# A minibinder on the surface of a DNA ligase

The binder covered a patch of the ATP-dependent DNA ligase from Citreimonas salinaria made up of a helix, the loop leading into it and neighboring β-strands. The patch offered hydrophobic side chains, exposed backbone and a few polar and charged groups.

Target sequence: MAKSLALTYQPGKRAMLKYKVWKTADCVLGGIYHKKGTRSLDFLLLGLYDGEGLLHYVGRARIPTGGEAMGGILEQLAGEGGFTGRRPGSKDRWSGAERDYVPLRPLIVAEVSTELVSADFMRHGARVLRIRQDKNPDDCSIDQIR

The starting binder, 87 residues long, met this surface mainly with three strands of its own.

Starting sequence: MSEEKEKVIELIRRVEEEVEKTGKGKYAPPFLKVKDYMFAVSPSFIEDEEGEYRQFYLLLVKKNGEVVAVRAANTLEEMIEELLKLN

This is the structural model for those sequences.
Amino acid sequence: MAKSLALTYQPGKRAMLKYKVWKTADCVLGGIYHKKGTRSLDFLLLGLYDGEGLLHYVGRARIPTGGEAMGGILEQLAGEGGFTGRRPGSKDRWSGAERDYVPLRPLIVAEVSTELVSADFMRHGARVLRIRQDKNPDDCSIDQIR
Amino acid sequence: MSEEKEKVIELIRRVEEEVEKTGKGKYAPPFLKVKDYMFAVSPSFIEDEEGEYRQFYLLLVKKNGEVVAVRAANTLEEMIEELLKLN
């Protein structure tokens, strides 16, 4: 009995593991950003649906060096719709920049991890953990981060 | 499986090898046209904080200029399985 309790109890280690556990969410790829002044892929823009079926921008995942090859295929998914609730980019219309992002048809689901969510937004960005080919994009609810 | 899908599988493997060998992350993989279809596959990499790569694949299928399928998978084997499910 004492040996069994000792094997399952690791104070300090459990506290550190608690602080290292990130939230995960299955998110739709709703858009992309290019690197400034180029056509190179920089960020995947992540979306989640609310109860009214609006796709909200909830965070972004940086594409590391070596990951830009998919940009050509993602541009083939570019189209109307993108985010229909909260949108990426700024209120930066006085900069004269083109649209804030390239909207994508919402067909791809990625599981991501993030450290901090507030106001339905991944404040420190996110990392893509894997593609969820088994998940319907329409089922990617914003409740996952609430 | 048709001979067309086997050509796409071989192309997927060759494209992956070329991208890995050249290290070009912004390399746009070639499109393969077979009959009235056009296929494109893009291996991609996601690097974690420790420099470890996580690889996934995007498959795009067009017929007569229209996108008719998009599939995404975490491994080459899963991408081949997704391809085999297409009609």
């Amino acid at each position: 009995m004492a040996k069994s309790l000792a094997l399952t109890y690791q104070p300090g280690k459990r506290a550190m593991l608690k602080y290292k556990v990130w939230k995960t969410a299955d998110c739709v790829l709703g858009g992309i950003y290019h690197k400034k002044g180029t056509r190179s892929l920089d960020f995947l823009l992540l979306g989640l649906y609310d109860g009214e079926g609006l796709l909200h921008y909830v965070g972004r995942a940086r594409i590391p060096t070596g990951g830009e090859a998919m940009g050509g295929i993602l541009e083939q998914l570019a189209g109307e719709g993108g985010f229909t609730g909260r949108r990426p980019g700024s209120k930066d219309r006085w900069s004269g920049a083109e649209r804030d992002y390239v909207p994508l048809r919402p067909l791809i689901v990625a599981e991501v991890s993030t450290e901090l969510v507030s106001a339905d937004f991944m404040r420190h960005g996110a990392r893509v953990l894997r593609i969820r080919q088994d998940k319907n994009p329409d089922d990617c609810s914003i409740d996952q981060i609430r | 499986m048709s001979e067309e899908k086997e050509k796409v599988i071989e192309l997927i493997r060759r494209v992956e090898e070329e991208v890995e060998k050249t290290g070009k992350g912004k390399y746009a993989p070639p499109f393969l046209k077979v009959k009235d279809y056009m296929f494109a596959v893009s291996p991609s990499f996601i690097e974690d904080e420790e420099g470890e790569y996580r690889q996934f694949y995007l498959l795009l299928v067009k017929k007569n200029g229209e996108v008719v399928a998009v599939r995404a998978a975490n491994t080459l084997e899963e991408m081949i399985e997704e391809l085999l499910k297409l009609n």

All structures and effects on binding described here came from computation, with no experiment behind them. Each trial made one or more replacements in the parent, the best design up to that point, and was compared with it.

## The binder's strands across the patch

Trial 1 made the replacement Ser44→Ile on the binder's second strand, where the serine lay against target Met70. The modelled interaction got much stronger, and this design became the parent. Isoleucine kept the Met70 contact and also reached target Leu74, while binder Asp48 gained a salt bridge to target Arg127. A branched hydrocarbon probably covered this greasy face of the helix better than a small hydroxyl-bearing side chain could.

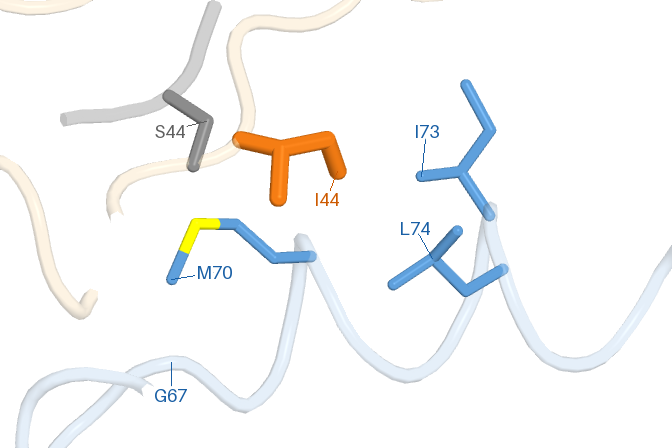
Ser44→Ile beside target Met70, Ile73 and Leu74, with the old side chain gray, the new one orange and target residues blue. Throughout, dashed lines are the polar contacts of just the one model drawn; only those that persist from model to model count as bonds in the text.

Trial 2 combined Ala28→Phe + Val70→Ile. The loop alanine had grazed target Ala69, and the valine, on the fourth strand, had rested against target Leu77 and Leu107. The pair was predicted to destabilize the complex greatly and was dropped. Phe28 found no steady partner. Binder Ile70 added target Ile108, but Ile44 lost target Leu74. The extra bulk may have disturbed the fit, though neither replacement could be blamed individually.

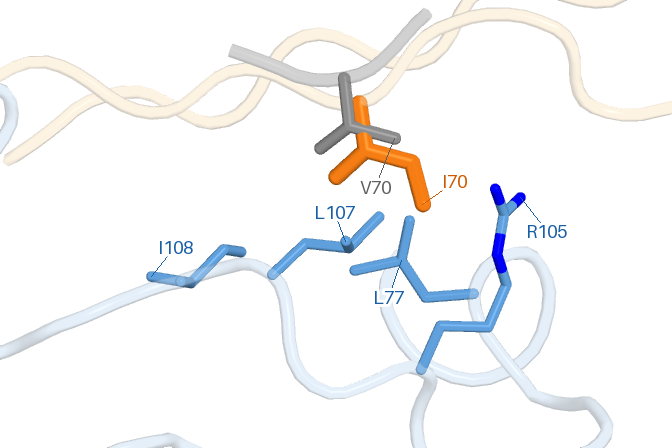
Val70→Ile near target Leu77, Leu107 and Ile108.

In trial 3, Phe56→Trp + Val67→Glu altered a ring that touched target Leu44 and Ile131 and a valine that leaned on target Gln76. This was expected to hurt, so the parent stayed. Tryptophan retained only Ile131. Glu67 formed a salt bridge with target Arg105, but the bridge between binder Asp48 and target Arg127 disappeared. One exposed ion pair apparently did not make up for the lost contacts.

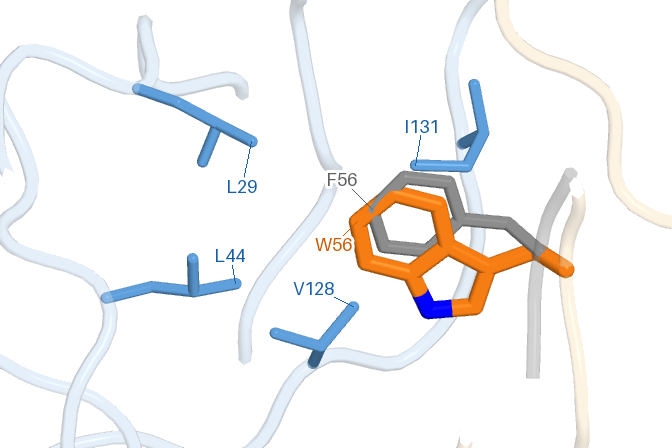
Phe56→Trp among target Leu29, Leu44, Val128 and Ile131.

Trial 4 tested Val67→Ala alone, shortening the side chain next to target Gln76. The modelled interaction became far weaker, and valine was retained. Alanine only brushed Gln76, and more distant contacts went too, including binder Ile44 with target Leu74 and the Asp48 salt bridge. Valine, which suits β-strands, may have steadied this edge of the sheet as well as supplying contact surface.

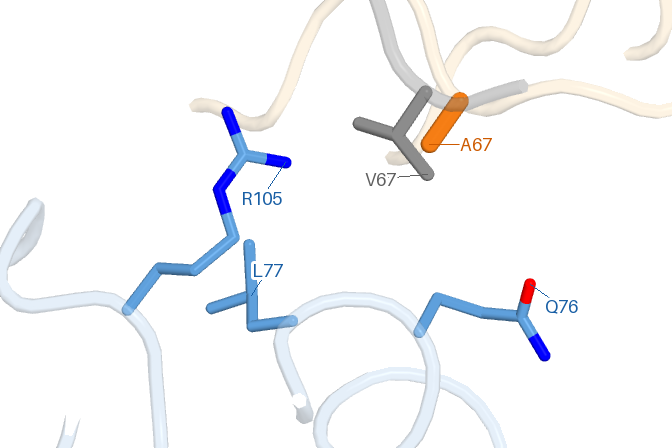
Val67→Ala near target Gln76, Leu77 and Arg105.

Ile44→Val + Asp48→Thr followed in trial 5. The isoleucine had spanned target Met70 and Leu74, and the aspartate had paired with target Arg127. Together they were expected to hurt badly and were not kept. The binder shifted, with Val44 reaching only Met70 and Thr48 scarcely meeting Arg127. Shorter reach at one site and lost charge at the other were both plausible causes.

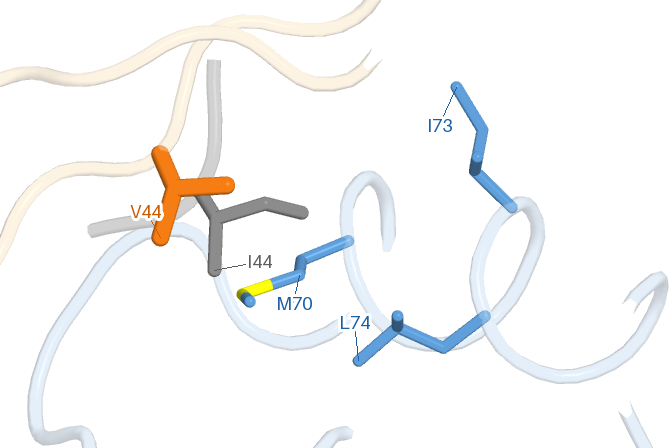
Ile44→Val facing target Met70, Ile73 and Leu74.

Trial 6 introduced Pro43→Gly + Ile46→Leu on the second strand. Proline had been in marginal contact with target Met70, and isoleucine had touched target Leu44 and Val128. The prediction was a less stable complex, leaving the parent in place. Gly43 had no lasting contact, Leu46 held only Val128, and binder Ile44 slipped off target Leu74. A more flexible backbone or the altered branching could have loosened the strand.

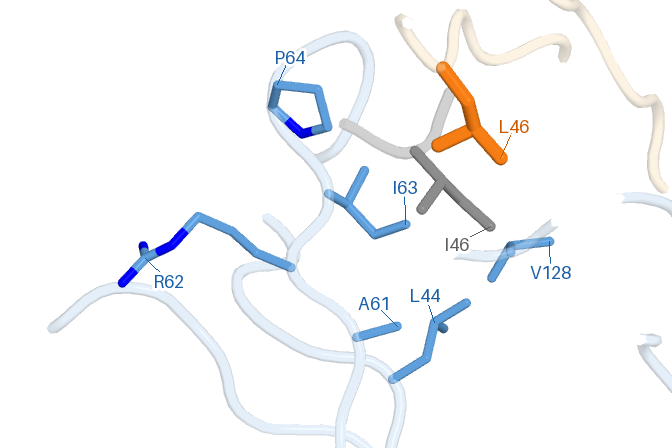
Ile46→Leu near target Leu44, Ile63 and Val128.

## The start of the target helix and the surface beside it

Trial 7 brought Lys26→Asp + Lys35→Gly + Ser42→Ala. Lys26 had skimmed target Gly66, Lys35 had no regular partner, and Ser42 had sat against target Ile73. The set was predicted to stabilize the complex, and all three were carried forward. Asp26 hydrogen-bonded to the backbone of target Gly67, Glu68, Ala69 and Met70, while Ala42 kept Ile73 and Gly35 made no steady contact. The first turn of a helix exposes backbone NH groups and carries partial positive charge, which suits a carboxylate. Such capping was the likeliest source of the gain, although this trial did not isolate it.

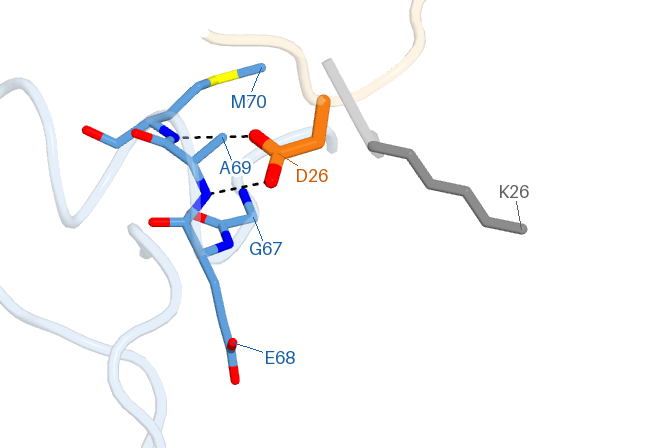
Lys26→Asp at target Gly67, Glu68, Ala69 and Met70, with the old binder laid onto the new pose.

Trial 8 paired Tyr27→Trp + Ile46→Phe. The tyrosine had made slight contact with target Ala69, and the isoleucine now lay against target Ile63 and Val128. The modelled interaction got stronger, giving a new parent. Both new rings had the same partners as the residues they replaced, and binder Glu50 came against target Arg127. Phenylalanine may have covered its hydrophobic neighbors more fully, but the contacts did not clearly explain the gain or apportion it.

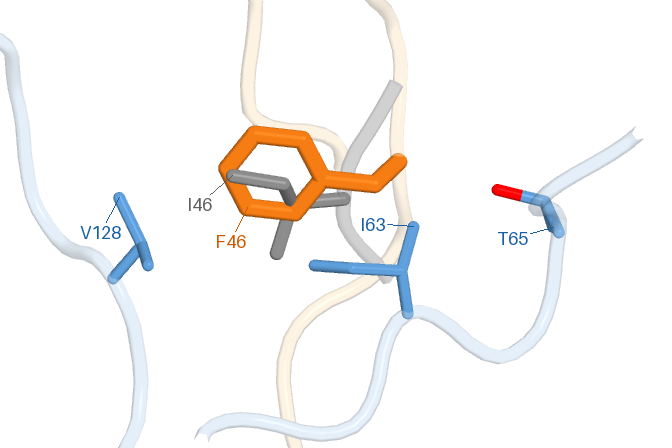
Ile46→Phe beside target Ile63, Thr65 and Val128.

The single replacement in trial 9 was Tyr57→Met, at a third-strand position with no steady target contact. It was predicted to destabilize the complex severely and was discarded. Methionine touched target Met70, Ile73 and Ile108, but with the binder in a different pose. Since neighboring side chains on a strand point in opposite directions, tyrosine had probably faced away from the interface and supported the binder's own structure.

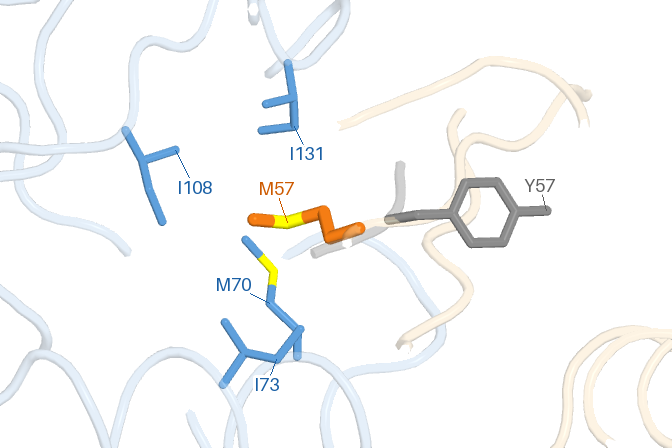
Tyr57→Met with target Met70, Ile73, Ile108 and Ile131.

Trial 10 made Met38→Leu + Ile44→Leu + Phe46→Glu. The methionine had no consistent partner, the isoleucine touched target Met70 and Ile73, and the phenylalanine touched target Ile63 and Val128. A much weaker modelled interaction resulted, and the parent stood. In a shifted pose, Leu38 grazed target Ile73 and Gln76, binder Leu44 moved to target Val128, and Glu46 lost steady contact altogether. Putting charge at a hydrophobic site was a likely cost, though the other replacements may have contributed.

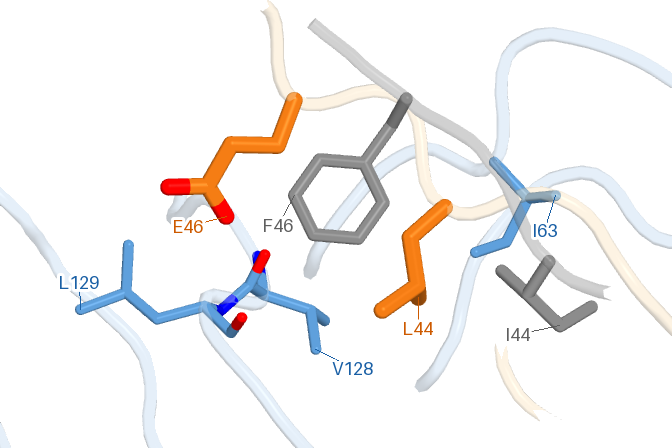
Ile44→Leu + Phe46→Glu near target Ile63, Val128 and Leu129, with the old binder laid onto the new pose.

## Along the target strand from Arg127

Trial 11 examined Asn74→Asp in a binder loop. The asparagine had nestled against target Arg130 and Ile131, hydrogen-bonding to the Ile131 backbone and to Gln133. The replacement was expected to hurt greatly and was not adopted. Aspartate had no steady contact, the binder shifted, and the Asp26 bond to the target Met70 backbone was lost. Although similar in shape, aspartate lacks asparagine's amide NH₂, so a missing hydrogen-bond donor was the probable reason.

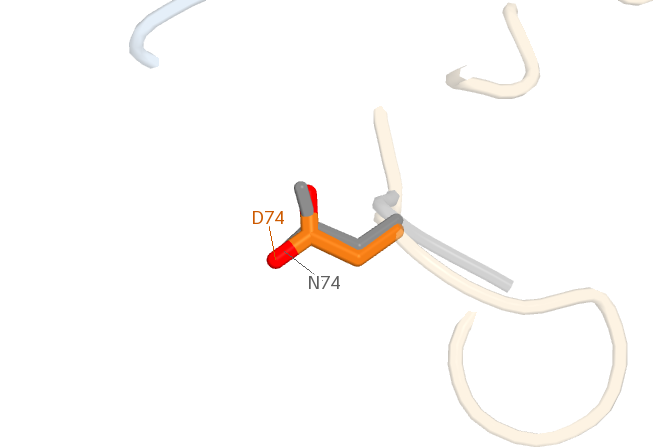
Asn74→Asp, with the old binder laid onto the new pose and no target residue close enough to be drawn.

In trial 12, Asp48→Trp + Phe56→Leu replaced the salt-bridge partner of target Arg127 and the ring against target Ile131. The modelled interaction weakened sharply, and both were dropped. Trp48 only skimmed target Arg127, Val128 and Leu129, while Leu56 still reached Ile131 in a displaced pose. The bulky indole may have found no pocket, or the smaller leucine may have supported the interface less well.

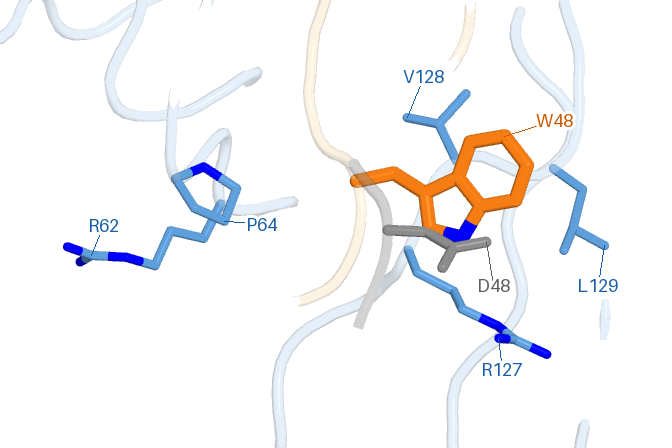
Asp48→Trp near target Arg127, Val128 and Leu129.

Trial 13 made Glu49→Tyr at a loop position that had no regular contact with the target. This was predicted to destabilize the complex, so glutamate stayed. Tyrosine reached target Trp22, but binder Asp26 lost its bond to the target Met70 backbone and binder Ala72 lost target Ile131. A new contact at the rim seemed to come at the expense of established ones.

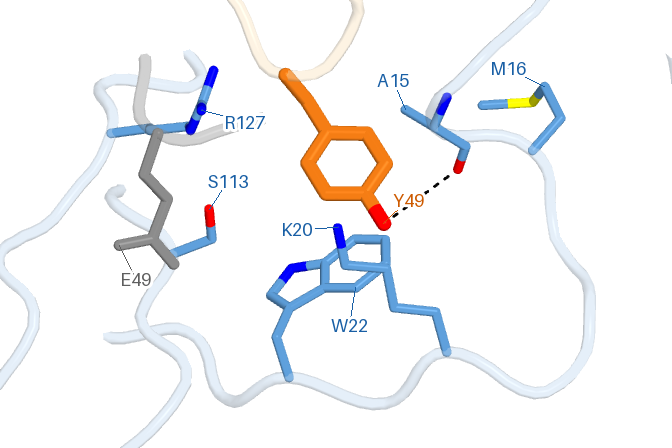
Glu49→Tyr near target Lys20, Trp22 and Arg127, with the old binder laid onto the new pose.

## The helix face and the rim of the interface

Trial 14 tried Ile44→Phe, where the parent's isoleucine lay against target Met70 and Ile73. The modelled interaction got far weaker, and isoleucine was kept. Phenylalanine touched target Met70 and Leu74, but the binder moved. Taken with the earlier variants, this suggested that the site selected for shape as well as hydrophobicity, and that a large flat ring could not fit without displacing the sheet.

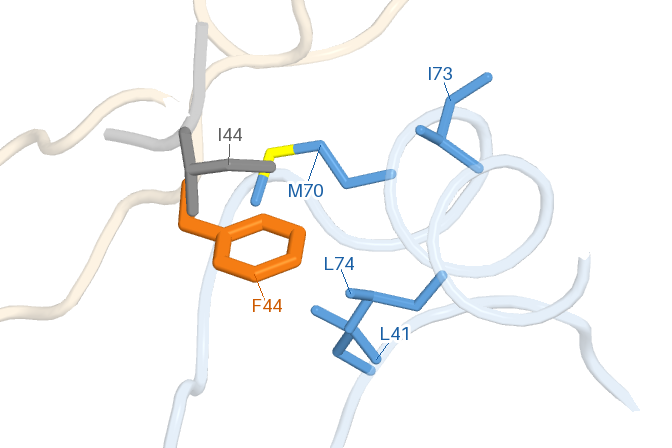
Ile44→Phe among target Leu41, Met70, Ile73 and Leu74.

Glu50→Arg, in trial 15, reversed the charge of a loop residue that rested against target Arg127. It was expected to help and entered the parent. Arg50 itself had no steady partner, and binder Asp48 lost its salt bridge. However, binder Arg54 no longer sat close to the like-charged Arg127, Ala28 met target Ile73, Ile44 regained target Leu74, and Asp26 gained a bond to the target Gly67 backbone. The benefit was probably indirect, arising from better seating on the helix.

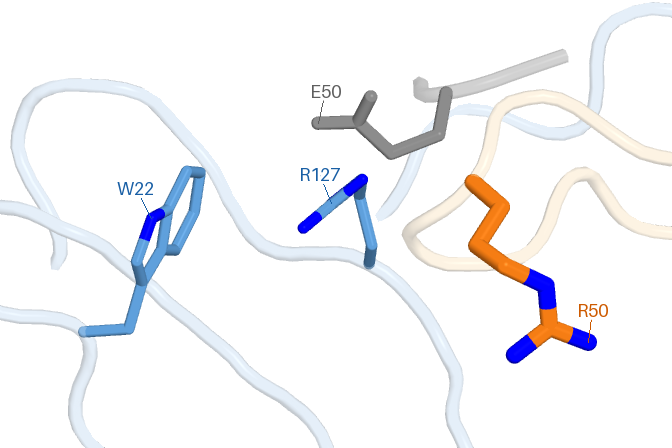
Glu50→Arg near target Trp22 and Arg127.

Trial 16 made Asp26→Gln, replacing the residue that hydrogen-bonded to the target backbone from Gly67 through Met70. A large destabilization of the complex was predicted, and aspartate remained. Glutamine merely brushed target Ala69, and binder Ala28 lost target Ile73. Like the original lysine, this longer side chain failed to cap the helix, supporting the inference that a short, negatively charged group suited the site.

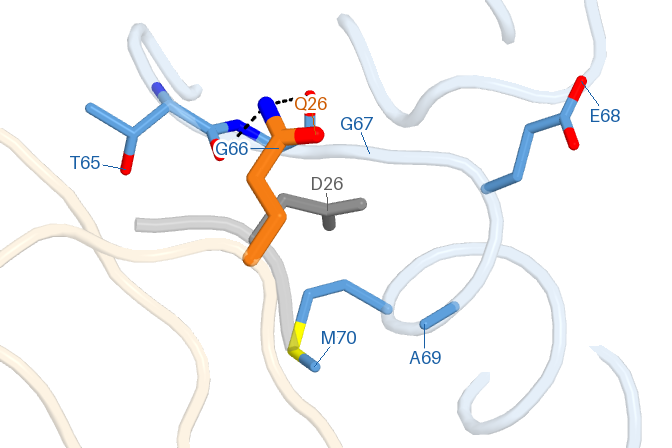
Asp26→Gln beside target residues Thr65 through Met70.

## Contacts across the whole patch

Trial 17 combined Glu47→Ser + Leu58→Glu + Asn74→Tyr. The glutamate had touched target Pro64, the leucine had touched target Leu74, and the asparagine had hydrogen-bonded to target Ile131 and Gln133. The set was expected to hurt severely and was rejected. The binder could not be placed with confidence, so no new contacts could be assigned. Charge against the hydrophobic helix and loss of the asparagine's amide were both reasonable suspects.

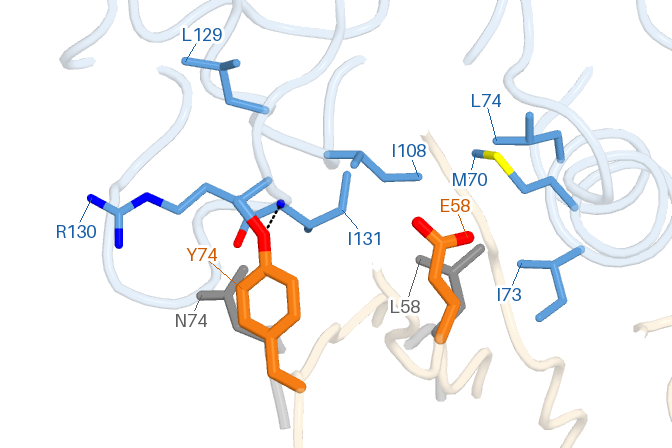
Leu58→Glu + Asn74→Tyr with target Met70, Leu74, Arg130 and Ile131.

## The complete interface

The best design was the one from trial 15, carrying Lys26→Asp + Tyr27→Trp + Lys35→Gly + Ser42→Ala + Ser44→Ile + Ile46→Phe + Glu50→Arg. Its modelled interaction was far stronger than the starting binder's, and its interface was predicted with confidence.

Final sequence: MSEEKEKVIELIRRVEEEVEKTGKGDWAPPFLKVGDYMFAVAPIFFEDERGEYRQFYLLLVKKNGEVVAVRAANTLEEMIEELLKLN

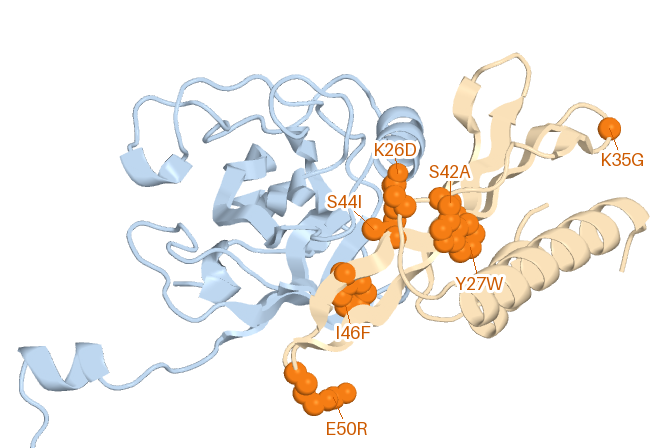
The final complex, with the target pale blue, the binder pale orange and side chains that differ from the start shown as orange spheres.

The predictions favored a well-fitted hydrophobic sheet with polar anchors at its margins. Against target Met70 and Leu74, binder position 44 did best with isoleucine. Binder Ala42, Leu58, Leu60 and Val70 extended the nonpolar cover over target Ile73, Leu74, Leu77, Leu107 and Ile108, and Val67 was preferred to alanine beside target Gln76. Phenylalanines at binder positions 46 and 56 covered target Val128, Leu129, Leu44 and Ile131, though neither was tested alone.

The favored anchors were a short carboxylate at binder position 26, capping the target helix, and an asparagine amide at position 74, bonding to target Ile131 and Gln133. At the rim, arginine was preferred to glutamate at binder position 50, and the salt bridge to target Arg127 appeared dispensable.

The predictions argued against altering either anchor, shrinking or enlarging Ile44, replacing the binder's Tyr57 with methionine and, less directly, placing charge on the hydrophobic face. Added contacts were generally a poor trade when they displaced the binder or cost it established ones.